A phenylalanine on a strand of a bacterial cupin lay at the centre of the site covered by this antibody Fv. All structures and effects described here were predicted rather than measured, and real binding may differ.

Target sequence: MAKSKVMIDNSRTRVTEWIFEPGEETGQHIHEYDYVVVPMEDGVLKIIDEDGSTTFSELKKGISYFKKKGVNHNVINNNKFPYSFIEIELK

Starting design: VH: QVQLVQSGAEVKKPGASVKVSCKAFGYTFTLGLIHWVRQAPGQGLEWVGWILPLIDETRYAQKFQGRVTMTRDTSISTAYMELSRLRSDDTAVYYCARLVIQPGSLVSSWGQGTMVTVSS VL: DIQMTQSPSSVSASVGDRVTIACQASQYFKNGLNWYQQRPGKAPQLLIYKASNLQSGVPSRFSGSGSGTDFTLTINSLQPEDFATYYCQQNYDDRWTFGGGTKLEIK

Structure prediction before any mutation:
Amino acid sequence: MAKSKVMIDNSRTRVTEWIFEPGEETGQHIHEYDYVVVPMEDGVLKIIDEDGSTTFSELKKGISYFKKKGVNHNVINNNKFPYSFIEIELK
Amino acid sequence: QVQLVQSGAEVKKPGASVKVSCKAFGYTFTLGLIHWVRQAPGQGLEWVGWILPLIDETRYAQKFQGRVTMTRDTSISTAYMELSRLRSDDTAVYYCARLVIQPGSLVSSWGQGTMVTVSS
Amino acid sequence: DIQMTQSPSSVSASVGDRVTIACQASQYFKNGLNWYQQRPGKAPQLLIYKASNLQSGVPSRFSGSGSGTDFTLTINSLQPEDFATYYCQQNYDDRWTFGGGTKLEIK
């Protein structure tokens, strides 16, 4: 399973680093807050939605993106190398 | 800036195989899916499958299972689609294509197409 | 797999007309429906992504709408350069399925 390291957690935001060895995954989960993802390297994530559909998300270092709360997915490191990204939740 | 450049037209006999190449420019080749789509003369677009070059993972449309093989050579940023046991109804233009739709990144790029003619 | 039913298969219309093309999916899927324009002898070009978003450089006379299983492409003031075939495309599960196409002929 992927590891998480909480870097900031206050009344407005929670900032978490997600760390994956190749093939590691978050497990299926639902996001309770709106959030931003900040890729730390170029890479690929395999995303499995709640209905089992699978897509590949190509991430570029420094190209951040926003997602609304309620996303229900499992995230898998599809790279052949360890991968990490920063997740910024907006309470 | 994303560009996909395909190999030239092919004429084949029924029963033969064809291998079409697609050389990629302007992005990190290993990280993106390359899709293959064909179009018979006067007909619509038909998805053949994709390859993810990073891990040599593929997915094929059921119609092509057992006849199509997608490969890549990451050293030259080139994807390949090989179709075997050709029939006359495999005559089509074959495209490689890249589509990325995500916040901050929108790319739609198609190769110029490769005409494959299967005739006896 | 999701099947895409596109109608009509062809349309003949005059410059300045409003044209609507329909696309219906065989089952619900989240966003990911795209529209392409293909001119004779050319590769398809993306017009609209995620049902309603115009690709950069696409004239504002093109618009897309719909959700769930029913989607439309509208051209509000048809121009001579709009002669082409139009395809809807779903991108569910990274598998692509295209509609059968709509050939737009300008009178």
């Amino acid at each position: 399973m992927a590891k998480s390291k909480v870097m900031i957690d206050n009344s407005r935001t929670r900032v978490t680093e997600w760390i994956f060895e190749p093939g590691e995954e978050t497990g299926q989960h639902i996001h309770e807050y709106d959030y931003v993802v900040v890729p730390m390297e170029d890479g690929v994530l395999k995303i499995i939605d709640e209905d089992g559909s699978t897509t590949f998300s190509e991430l570029k270092k420094g190209i951040s993106y926003f997602k609304k709360k309620g996303v229900n997915h499992n995230v898998i490191n599809n790279n052949k190398f360890p991968y990490s990204f920063i997740e910024i939740e907006l309470k | 800036q994303v560009q996909l450049v395909q190999s030239g037209a092919e004429v084949k006999k029924p029963g033969a195989s064809v291998k079409v190449s697609c050389k990629a420019f302007g992005y990190t080749f290993t990280l993106g899916l390359i899709h293959w789509v064909r179009q018979a003369p006067g007909q619509g677009l038909e998805w053949v499958g994709w390859i993810l070059p990073l891990i040599d993972e593929t997915r094929y449309a059921q119609k092509f299972q057992g006849r199509v093989t997608m490969t890549r050579d990451t050293s030259i940023s080139t994807a390949y689609m090989e179709l075997s046991r050709l029939r006359s109804d495999d005559t089509a233009v074959y495209y490689c294509a890249r589509l990325v739709i995500q916040p901050g990144s929108l790319v739609s790029s198609w190769g110029q197409g490769t005409m494959v003619t299967v005739s006896s | 797999d999701i099947q895409m039913t596109q109608s009509p298969s062809s349309v003949s219309a005059s410059v300045g007309d409003r044209v609507t093309i329909a696309c219906q999916a065989s089952q619900y899927f989240k966003n990911g429906l795209n529209w392409y324009q293909q001119r004779p002898g050319k590769a398809p070009q993306l017009l609209i992504y995620k049902a309603s978003n115009l690709q950069s450089g696409v004239p504002s006379r093109f618009s897309g709408s719909g959700s769930g299983t029913d989607f439309t492409l509208t051209i509000n003031s048809l121009q001579p350069e709009d002669f082409a075939t139009y395809y809807c495309q779903q991108n569910y599960d990274d598998r692509w399925t295209f509609g059968g196409g709509t050939k737009l002929e300008i009178k």

Numbering is sequential along each chain, and antibody residues are marked heavy or light. Initially, heavy L33, W50 and L52 surrounded that phenylalanine, target F56. Heavy R98 formed a salt bridge with target E58, and light K30 another with target D49.

The first variant was heavy L31→V + light K30→T. The leucine had rested against target D42, G43 and E58, while the lysine paired with target D49. The predicted interaction was greatly weakened, and no reliable pose emerged. The shorter side chains may have fallen short of their partners, and the starting sequence remained the working design.

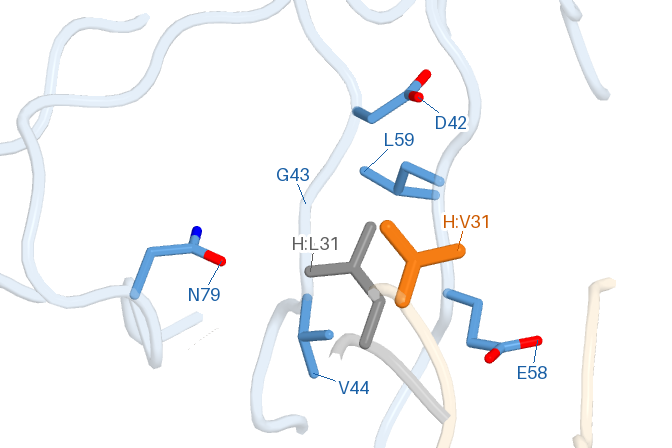
Heavy L31→V near target D42, G43 and E58, with the old side chain gray, the new one orange and target residues blue. Throughout, dashed lines are the polar contacts of just the one model drawn; a bond that most other predictions lack is treated as absent in the text.

Heavy L52→E + G104→Y changed a leucine touching target V44 and F56 and a glycine without a steady partner. The result was a decline in modelled binding, with the pose uncertain. Burying a carboxylate against nonpolar groups is costly, although the tyrosine could also have contributed.

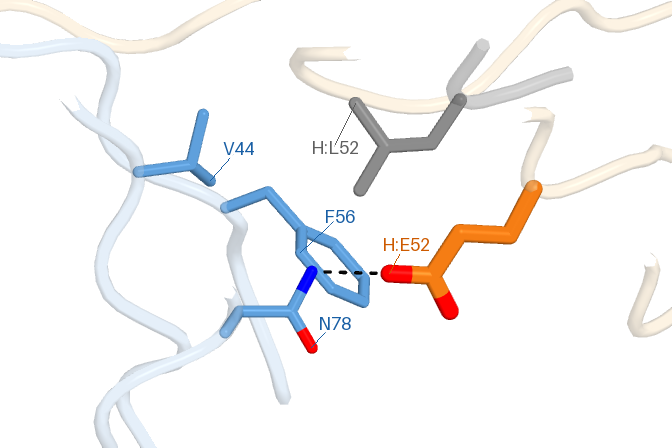
Heavy L52→E near target V44, F56 and N78.

Next came heavy Y27→L + W50→Q + L52→N + light Y92→D. Heavy Y27 had no lasting contact, heavy W50 and L52 flanked target F56, and light Y92 hydrogen-bonded to target D51. In silico, this looked like a severe downgrade, with no dependable pose. Lost nonpolar packing and repulsion between aspartates were both plausible causes.

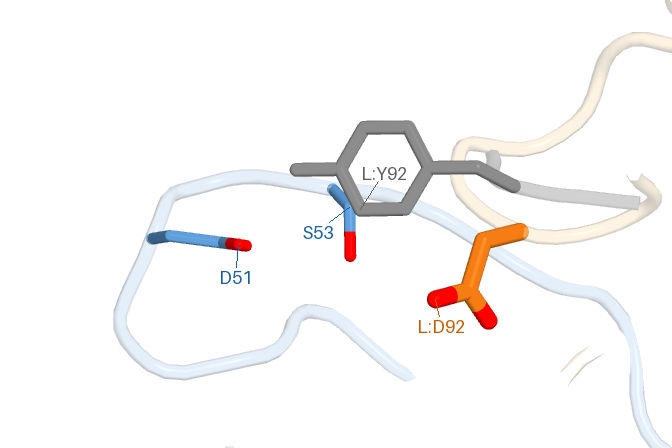
Light Y92→D, overlaid on the earlier pose, near target D51 and S53.

Heavy I55→N replaced an isoleucine lying against target K80. The computed interaction was weakened and the pose became uncertain. In this background, nonpolar contact with the lysine's long side chain may have helped seat the loop.

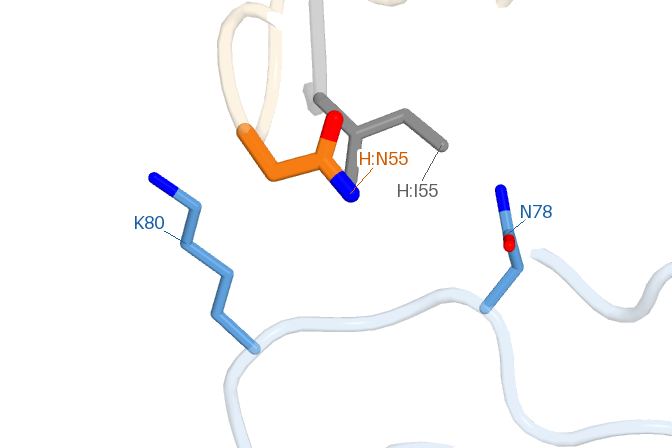
Heavy I55→N near target N78 and K80.

Heavy Y27→H + L52→N + light Y92→K + D94→Y revisited earlier positions and added light D94, which touched target T55 and bonded to the target F56 backbone. Predicted binding fell steeply. No trustworthy pose remained, perhaps because both chains lost support at once.

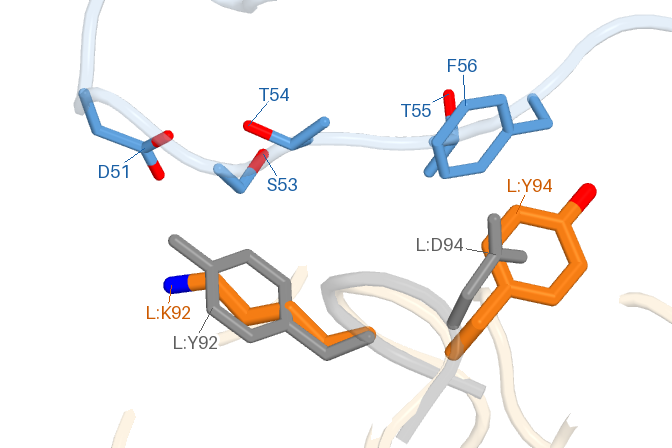
Light D94→Y + Y92→K, overlaid on the earlier pose, near target D51, T55 and F56.

Heavy L54→I + light D93→G altered a leucine grazing target V44 and N79 and an aspartate bonded to the target T54 backbone. Computationally this was an upgrade, and it became the working design. The isoleucine reached target F81, light Y92 bonded to target D49, and light D94 paired backbones with target T54. Better nonpolar fit or a more flexible light loop could have been responsible.

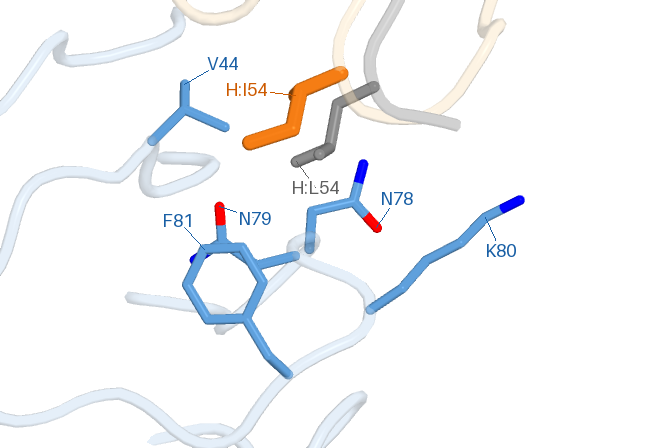
Heavy L54→I near target V44, N79 and F81.

Heavy I54→F + R98→S + light G93→R + D94→E changed the residues meeting target F81, E58 and the strand around T54. The modelled interaction was much weaker, with no settled pose. Crowding by larger side chains or removal of the salt bridge might explain this.

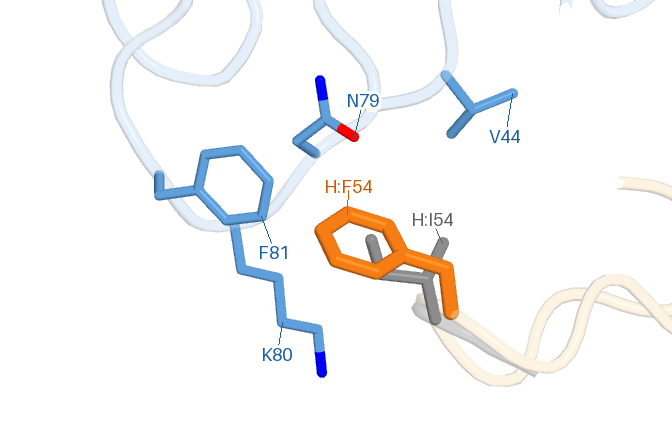
Heavy I54→F, overlaid on the earlier pose, near target V44 and F81.

Heavy L31→K + V100→R replaced a leucine against target D42 and G43 and a valine brushing target E58. A large decline in predicted binding followed, and the pose was unresolved. Nearby acids apparently did not guarantee a place for long, positive side chains.

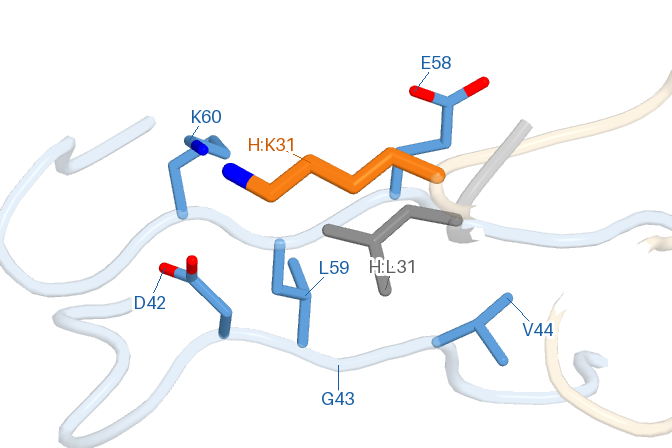
Heavy L31→K, overlaid on the earlier pose, near target D42, E58 and K60.

Heavy I55→N + P103→G changed an isoleucine now touching target N78, N79 and K80 and a proline against target Y65. In silico this was a major upgrade, and both mutations were kept. The pose shifted: the asparagine hydrogen-bonded to the target N78 backbone, and heavy L31 and V100 settled against target E58, although light Y92 lost its bonds to target D49 and D51. Because the same asparagine had fared poorly earlier, its value probably depended on context, perhaps on the freedom glycine allowed.

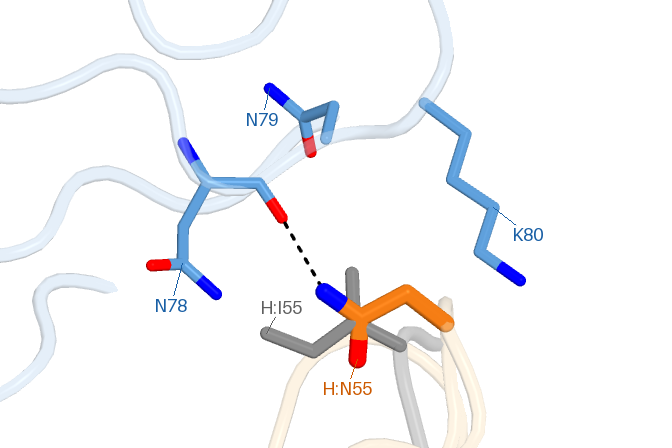
Heavy I55→N near target N78, N79 and K80.

Heavy I101→Q + light G93→N involved residues that paired backbones with the target, the former at F56 and E58, the latter at G52. The predicted interaction was preserved, and the working design stood. Those bonds persisted, presumably because main-chain pairing depended little on these side chains.

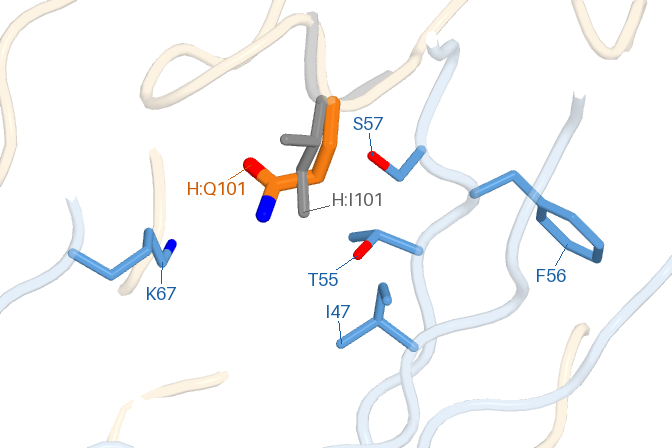
Heavy I101→Q near target T55, F56 and S57.

Heavy G103→W + light F29→N replaced a glycine skimming target E58 and Y65 and a phenylalanine resting on target D51. Modelled binding declined. The tryptophan reached target I63, but the asparagine scarcely met target D51, which also lost contacts with light K30 and Y92. That loosening may have outweighed the new packing.

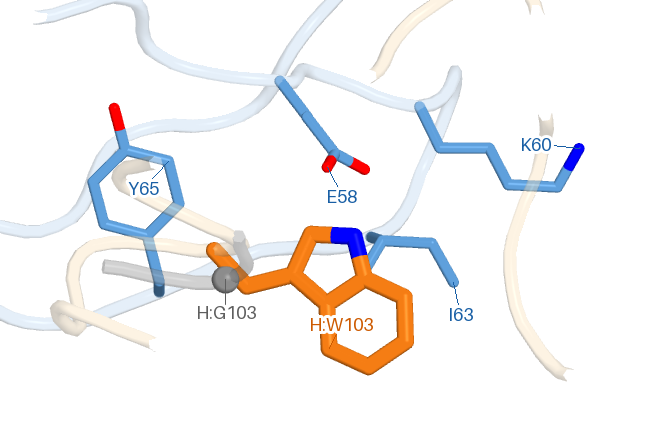
Heavy G103→W near target I63 and Y65.

Heavy W50→L + Q102→H + light K30→T + G32→H followed. The heavy residues had touched target F56 and, faintly, E58; both light residues bonded to target D51, and the lysine now paired with target E50. This computed as a sharp downgrade without a credible pose, possibly because aromatic packing and the hold on the acidic loop suffered together.

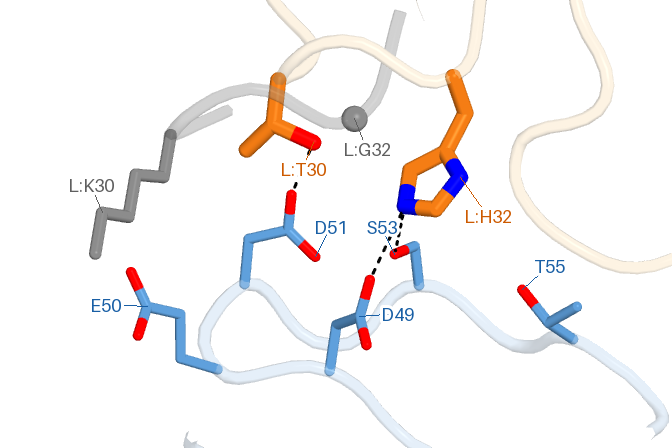
Light G32→H + K30→T near target D49, E50 and D51.

Heavy L52→Q changed only the leucine against target V44 and F56. The predicted interaction was greatly weakened. Glutamine bonded to target N78, but heavy W50 left target F56, heavy I54 left target F81, and heavy N55 lost its bond to target N78. The leucine therefore seemed to organize its neighbours, consistent with the earlier polar replacements.

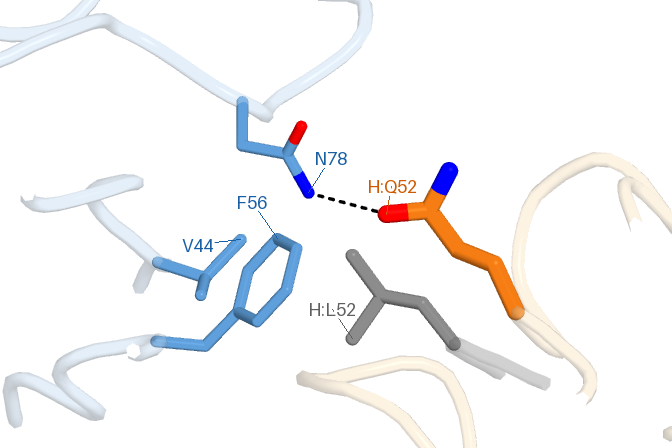
Heavy L52→Q near target V44, F56 and N78.

Heavy L33→V shortened another side chain touching target F56. Predicted binding improved, and the mutation was carried forward. Valine kept that contact while heavy L52 gained one with target N78, suggesting that a smaller nonpolar group let the cluster settle more comfortably.

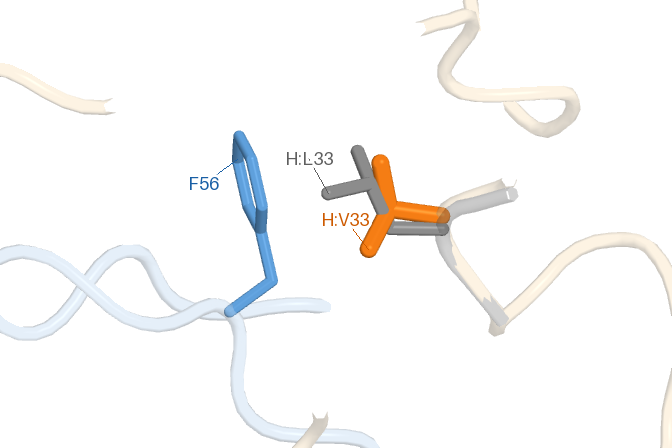
Heavy L33→V beside target F56.

Heavy R98→K + L106→F exchanged the arginine paired with target E58 and a leucine just reaching target T55. In silico it looked like a wash and was not retained. Lysine maintained the salt bridge, and the phenylalanine's closer contact with target T55 brought no evident net benefit.

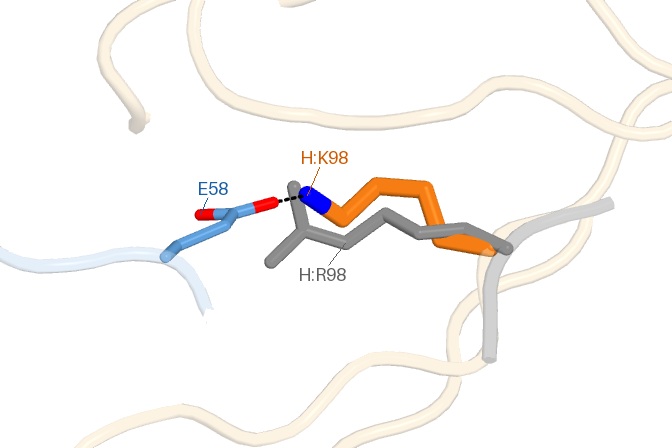
Heavy R98→K beside target E58.

Light G93→D restored aspartate where glycine paired backbones with target G52. The modelled interaction was preserved, leaving the working design unchanged. The bond survived, as it had with asparagine, again suggesting a main-chain role.

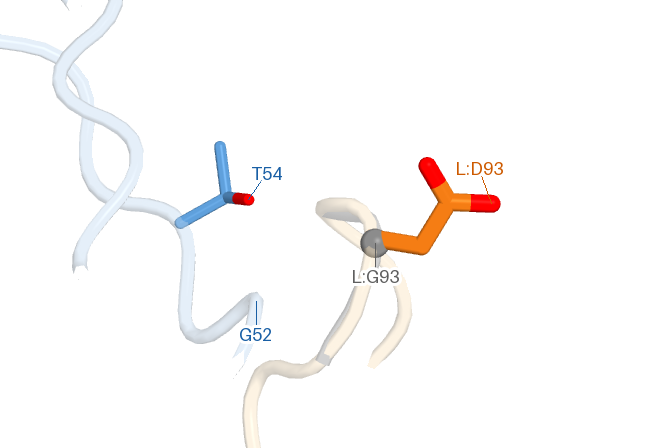
Light G93→D near target G52 and T54.

Heavy P53→V + V100→M + I101→E + light G93→D combined that reversion with changes to a proline lacking steady contact, a valine touching target E58, and an isoleucine against target I47, T55 and S57. Computed binding improved, and this became the working design. Methionine stretched across target F56, S57 and E58, while glutamate kept the backbone pairing and formed a salt bridge with target K67. Heavy V53 found no steady partner, and light D93 retained its bond. Wider packing and charge pairing were likely contributors, though neither was tested alone.

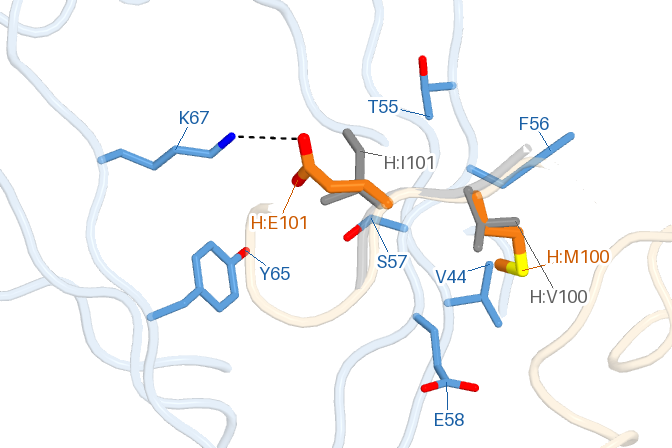
Heavy I101→E + V100→M near target F56, S57, E58 and K67.

That variant was the best overall, with predicted binding far better than at the start. It carried heavy L33→V + P53→V + L54→I + I55→N + V100→M + I101→E + P103→G, and its light chain had returned to the original sequence.

Final design: VH: QVQLVQSGAEVKKPGASVKVSCKAFGYTFTLGVIHWVRQAPGQGLEWVGWILVINDETRYAQKFQGRVTMTRDTSISTAYMELSRLRSDDTAVYYCARLMEQGGSLVSSWGQGTMVTVSS VL: DIQMTQSPSSVSASVGDRVTIACQASQYFKNGLNWYQQRPGKAPQLLIYKASNLQSGVPSRFSGSGSGTDFTLTINSLQPEDFATYYCQQNYDDRWTFGGGTKLEIK

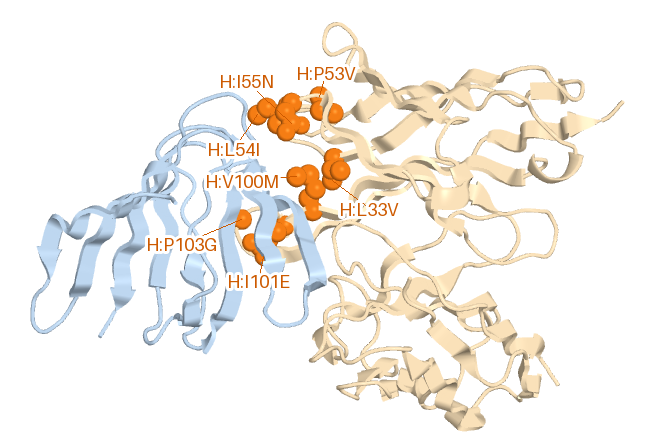
The whole final complex, with the target pale blue, the antibody pale orange and side chains differing from the start as orange spheres.

The predictions favored a nonpolar enclosure for target F56, built from a compact valine at heavy 33, tryptophan at heavy 50 and, most clearly, leucine at heavy 52. Around it, heavy L31, I54 and M100 supplied further nonpolar packing, while heavy N55 offered a polar amide whose worth depended on its surroundings. Heavy 101 and light 93 paired with the target backbone and accepted several side chains. The favored charges had specific partners: arginine or lysine at heavy 98 for target E58, glutamate at heavy 101 for target K67, and light K30 and K50 for target E50 and D49. The predictions argued against polar residues at heavy 52 and, less certainly because mutations came in groups, against shortening or charging heavy L31, replacing heavy W50, adding bulk at heavy 103, or stripping the light-chain contacts around target D51.